User: What is the target?

Expert: It is a DUF4440 domain-containing protein from Sphingomonadales, possibly just one domain of it.

User: The binder is a 90-residue minibinder. Where does it sit?

Target: MKGLAGIAIIVAIWSSIPGPATSAPAQDDAAKWRADLVAFADRFDRAQLAKDRAALEDMIADDLIFIDRSGARSGKEAFIEGWTRPRVHYDPVVLIDRIVVPLGADSGIVTAETTLGGISDGVRFTSRFRFADTFKRIRGRWQAVHIQVTGLPAPPAP

Starting binder: MGPPDDPDDEPGELSDAEVAERRFFADVREMARELNEERGLRVMLDLSGVRKELFPNYDPDDPEDRAAIEAEKEEIRREIEAALDEYERQ

Expert: Its N-terminus nestles among the target's L49, W83, F129 and F131, and its strand pairs with the target's V93 and L95. All structures and outcomes here are computed, not measured.

User: Round one is R42->Q/L84->Y. Binder R42 hydrogen-bonds to target Y90 and touches P92; L84 has no lasting contact. Is this a downgrade from the starting design, our baseline?

Expert: No, a large predicted upgrade, and the new baseline. The pose shifts: Q42 pairs backbones with target W14, and Y84 rests on target I13. Gripping the target's N-terminal strand probably helps, though neither substitution can be credited alone.

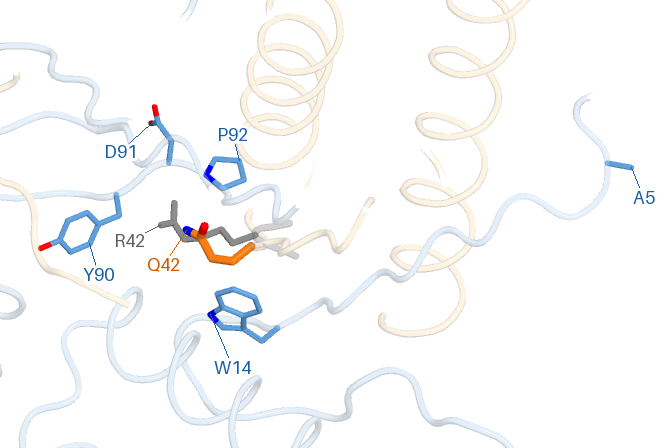
R42->Q near target W14, Y90 and P92, with the old side chain gray, the new orange and target residues blue. Dashes in these pictures mark polar contacts in a single prediction; the discussion ignores those that don't recur across predictions.

User: Next, V28->K/R33->K/A83->M. In order, these graze target V94, touch D91 and P92, and touch V11 and I13. What happens to binding?

Expert: Predicted binding becomes much weaker, with no reliable pose. Methionine may crowd the target's strand, or K28 may put charge beside a hydrophobic residue.

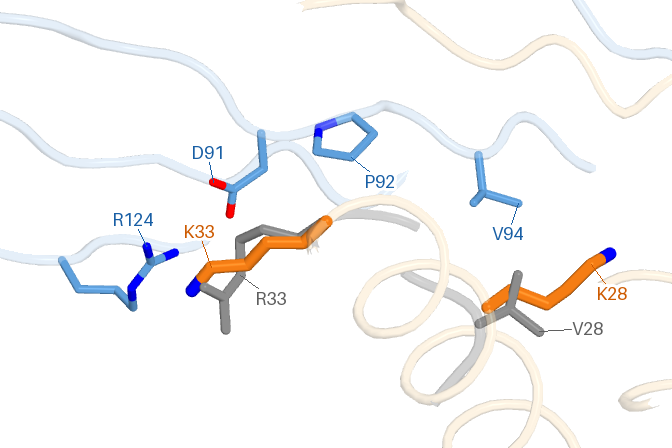
R33->K/V28->K laid onto the baseline pose, near target D91, P92, V94 and R124.

User: In M1->Y/E79->V, binder M1 fills the pocket of target L49, W83, F129 and F131, and E79 touches target I9. Would this bind less well?

Expert: Yes, far less well, in the prediction. V79 still meets I9, but Y1 keeps only W83 and loses the backbone hydrogen bonds. The pocket probably suits flexible methionine better than a rigid ring.

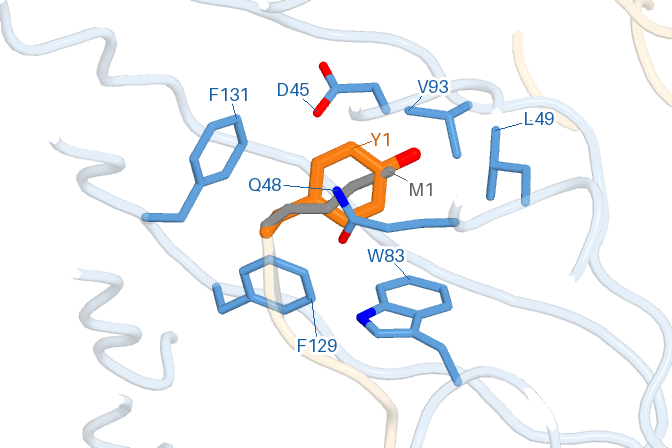
M1->Y among target D45, L49, W83, F129 and F131.

User: Take D6->G/P7->Y/D9->E/D46->T. D6 brushes target R69, P7 has no stable partner, and D9 brushes target P153 and A154. D46 pairs with target I10 and salt-bridges R98. Does this make a better binder?

Expert: Yes, it is predicted to, and becomes the baseline. T46 keeps the pairing and gives up the salt bridge, but packs against target L95 and R98. Y7 and E9 gain backbone hydrogen bonds to target R69 and A154. Threonine's preference for strands may contribute.

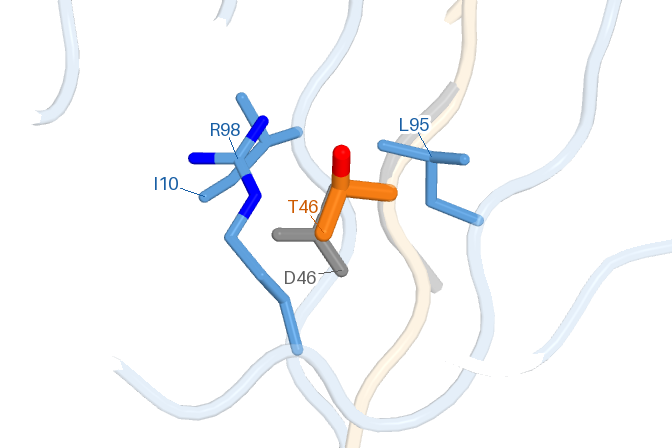
D46->T beside target I10, L95 and R98.

User: For F25->R/S48->M/E75->I, F25 leans on target I96, S48 pairs backbones with target A8, and E75 grazes target I9. Which way does binding move?

Expert: Sharply downward, by prediction, leaving no dependable pose. Arginine may be ill suited to hydrophobic I96, and methionine may crowd the paired strands.

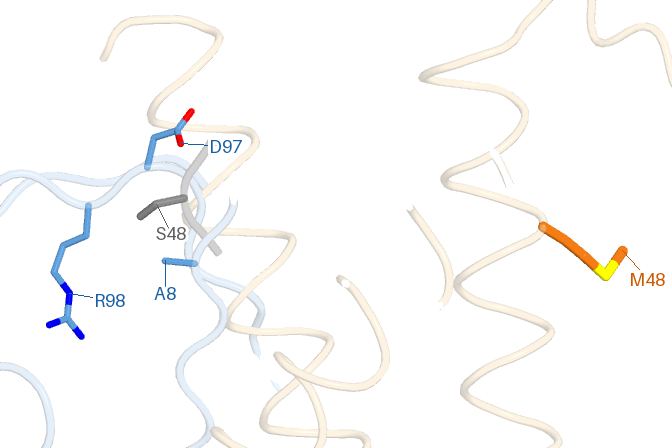
S48->M laid onto the baseline pose, near target A8, D97 and R98.

User: Now L45->W/S48->Y/V50->M. L45 touches target V11 and V94 and pairs with V93 and L95; S48 pairs with target A8, and V50 touches target I7. Does this bind more tightly?

Expert: No, computed binding is far weaker, and no convincing pose emerges. All three side chains grow, plausibly overfilling a snug interface.

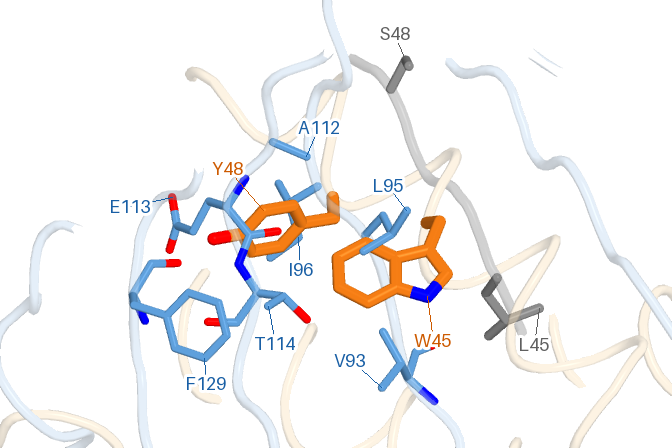
L45->W/S48->Y laid onto the baseline pose, near target V93, L95, I96 and F129.

User: What about E9->V/L14->K/R29->K/L41->F? The old residues meet, respectively, the target's A154 backbone, P156, V94 and T115, and I13 and S15. Should this count as a downgrade?

Expert: Yes, a large predicted one. Several contact sites change together and no pose is trustworthy, so the cause stays unclear.

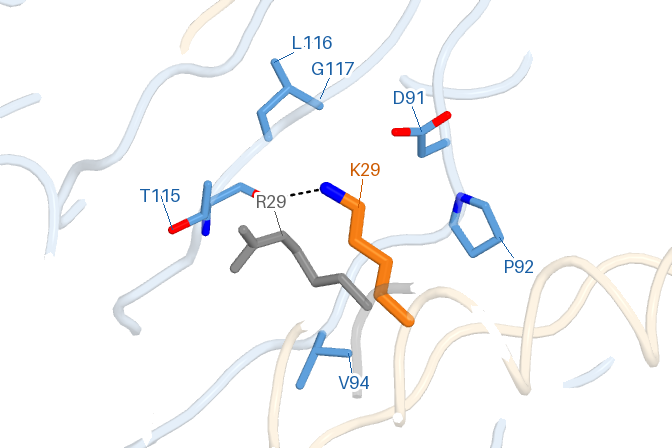
R29->K near target P92, V94 and T115.

User: In N36->S/L47->I/E72->V, N36 touches target P92 and E72 target I7. L47 touches target I9 and V94 while pairing with L95 and D97. What is the consequence?

Expert: Predicted binding becomes stronger, and this becomes the baseline. S36 only skims P92, I47 loses I9 but keeps its pairing, and V72 reaches target L4 as well as I7. Valine probably suits that hydrophobic patch, and isoleucine the strand, though neither is isolated.

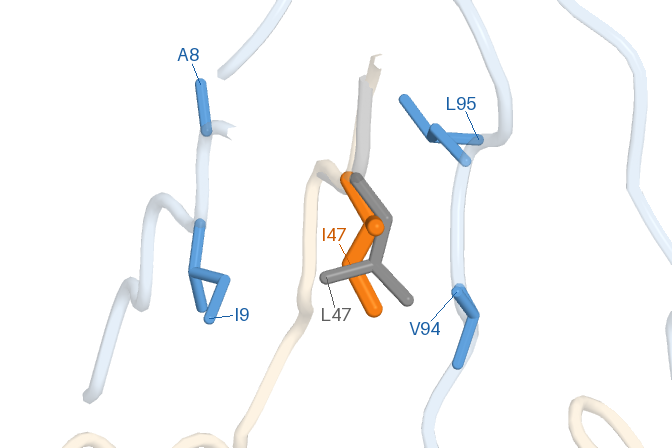
L47->I beside target I9, V94 and L95.

User: With E34->R/E74->A, neither old residue holds on to the target. Would this bind less well?

Expert: No, about as well, in the model. The new residues make no lasting contact either, which probably explains it. The baseline stays.

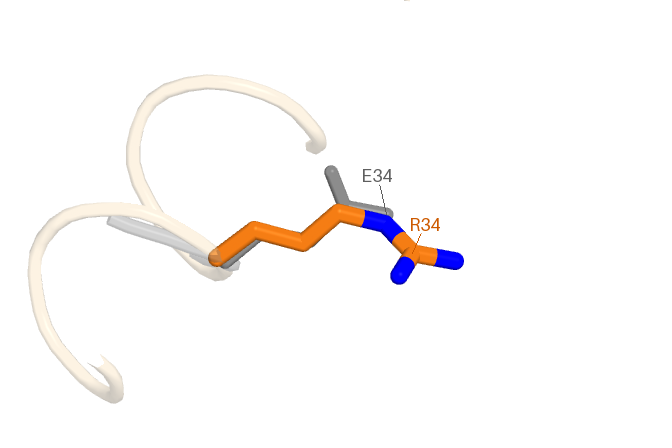
E34->R, with no target residue near enough to draw.

User: Consider R29->E/T46->Y/S48->K/G49->Y. R29 touches target V94 and T115, and T46 target L95 and R98. T46, S48 and G49 make backbone hydrogen bonds to target I10, A8 and D97. Is this a better binder?

Expert: No, a much worse one by prediction, without a credible pose. Added bulk along the strand may prevent pairing, though the charge reversal could also matter.

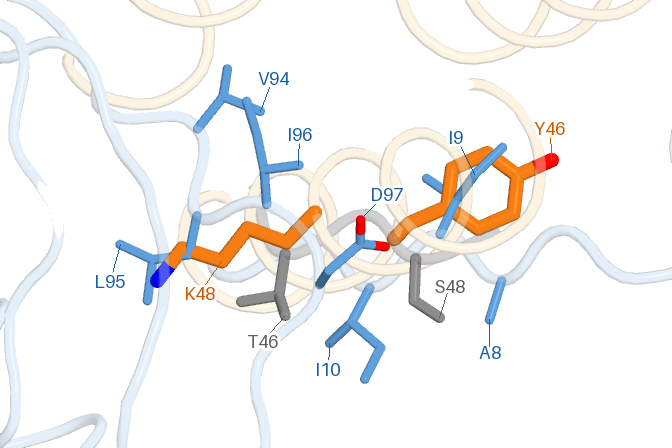
T46->Y/S48->K laid onto the baseline pose, near target A8, I10, L95 and D97.

User: In V19->A/M44->P, V19 grazes target P156, while M44 pairs with target A12 and touches W14, D45 and V93. In which direction does this push binding?

Expert: Downward, the prediction says. A19 still grazes P156. P44 keeps A12 and W14 but loses D45 and V93, so its shorter reach is a likely cause.

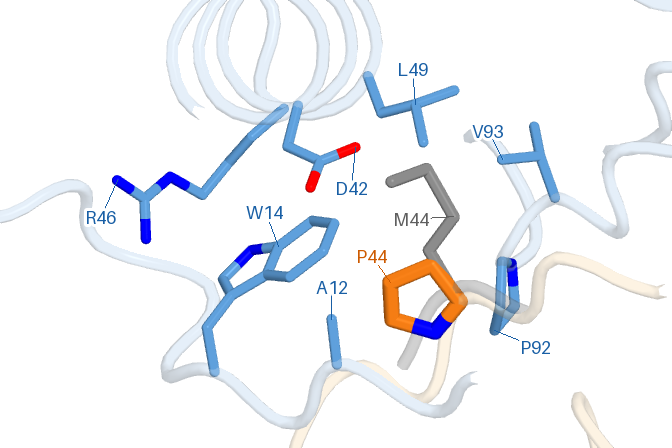
M44->P near target A12, W14 and V93.

User: Next is P4->R/E53->Q/L54->F/Y87->W. P4 touches target Y90, L116 and F125; E53 target G6 and I7; and Y87 target I13 and W14. L54 brushes target G3 and I7. Is binding tighter?

Expert: No, predicted binding is essentially unchanged, so the baseline holds. R4 keeps only F125 and W87 only I13. Q53 hydrogen-bonds to the backbone of target G3 and A5, and F54 rests on G3, perhaps offsetting the losses.

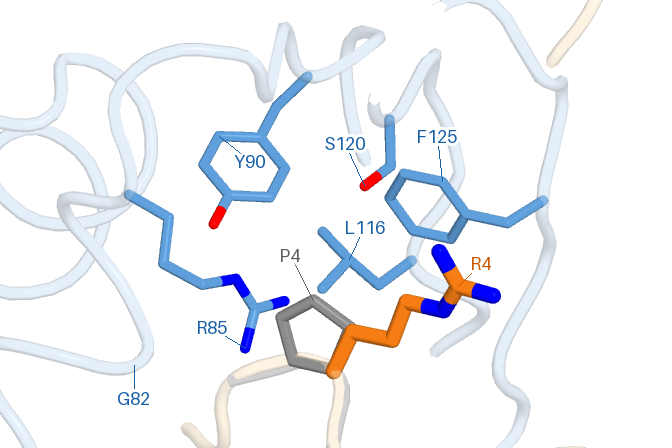
P4->R near target Y90, L116 and F125.

User: With L41->F/E53->P, L41 touches target I13 and S15, and E53 target G6 and I7. Is this a downgrade?

Expert: Yes, a large one in the prediction. F41 loses I13, and P53 has no stable contact. The ring may fit poorly, or proline may distort its helix.

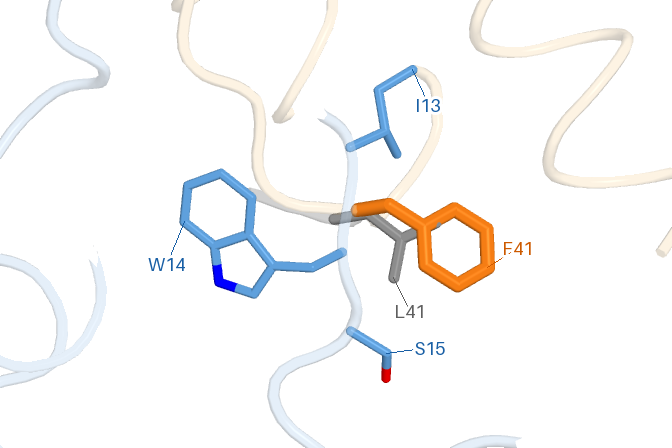
L41->F beside target I13, W14 and S15.

User: For Y7->K/F25->A/R33->L, Y7 now only brushes target R69, F25 covers target V94 and I96, and R33 touches target D91 and P92. What follows?

Expert: Modelled binding becomes much weaker. K7 and L33 keep similar contacts, while A25 loses V94 and scarcely reaches I96. The missing ring is the likeliest cause.

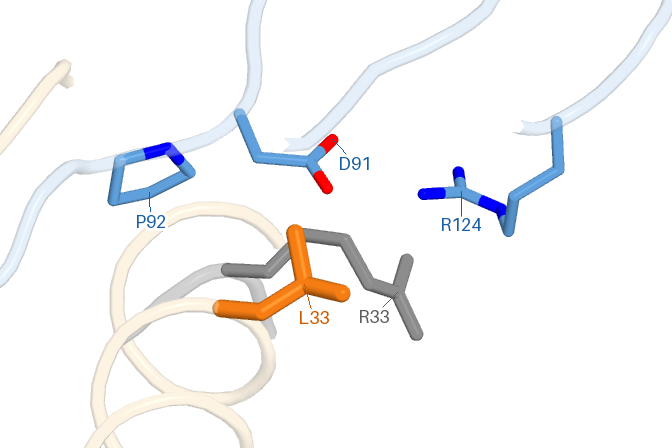
R33->L near target D91, P92 and R124.

User: In V19->L/E53->Q/N57->D, V19 grazes target P156, E53 touches target G6 and I7, and N57 has no lasting partner. Would this bind less well?

Expert: No, it is expected to bind about as well, and the baseline stays. Q53 adds target A5 and the other two change little, suggesting tolerant positions.

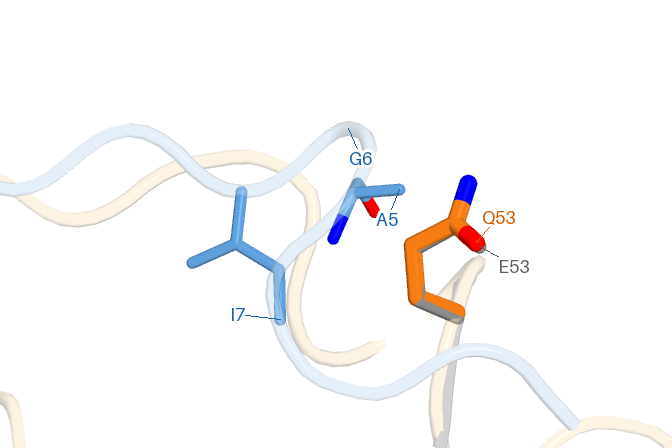
E53->Q beside target A5, G6 and I7.

User: Which design is best overall?

Expert: The one carrying rounds one, four and eight, predicted to bind far better than the start.

Final binder: MGPPDGYDEEPGELSDAEVAERRFFADVREMARELSEERGLQVMLTISGVRKELFPNYDPDDPEDRAAIEAVKEEIRREIEAAYDEYERQ

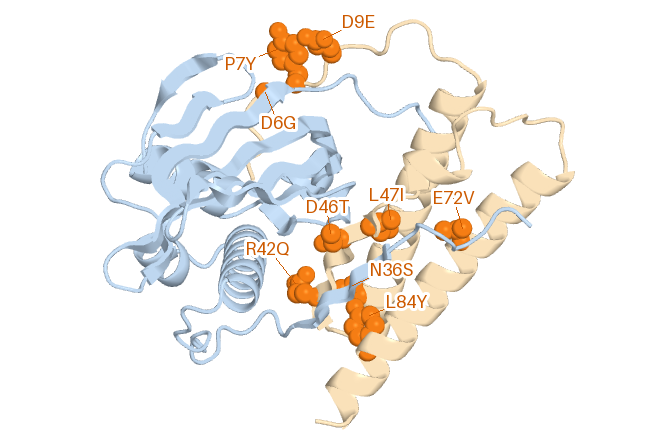
The final complex, target pale blue and binder pale orange, with side chains that differ from the start as orange spheres.

User: What does this target want from a binder?

Expert: The predictions favor a strand, binder residues 42 to 49, that pairs with both the target's A8 to W14 and its V93 to D97. That strand does best with leucine at 41, methionine at 44, modest side chains at 45 to 47, and small ones at 48 and 49.

They also favor flexible M1 in the aromatic pocket, F25 over target V94 and I96, and hydrophobic V72, A83 and Y84 along the target's N-terminal segment. They disfavor added bulk along the strand, proline at 44 or 53, and replacing M1, F25 or R29. Substitutions came in groups, so these single-position preferences remain inferences.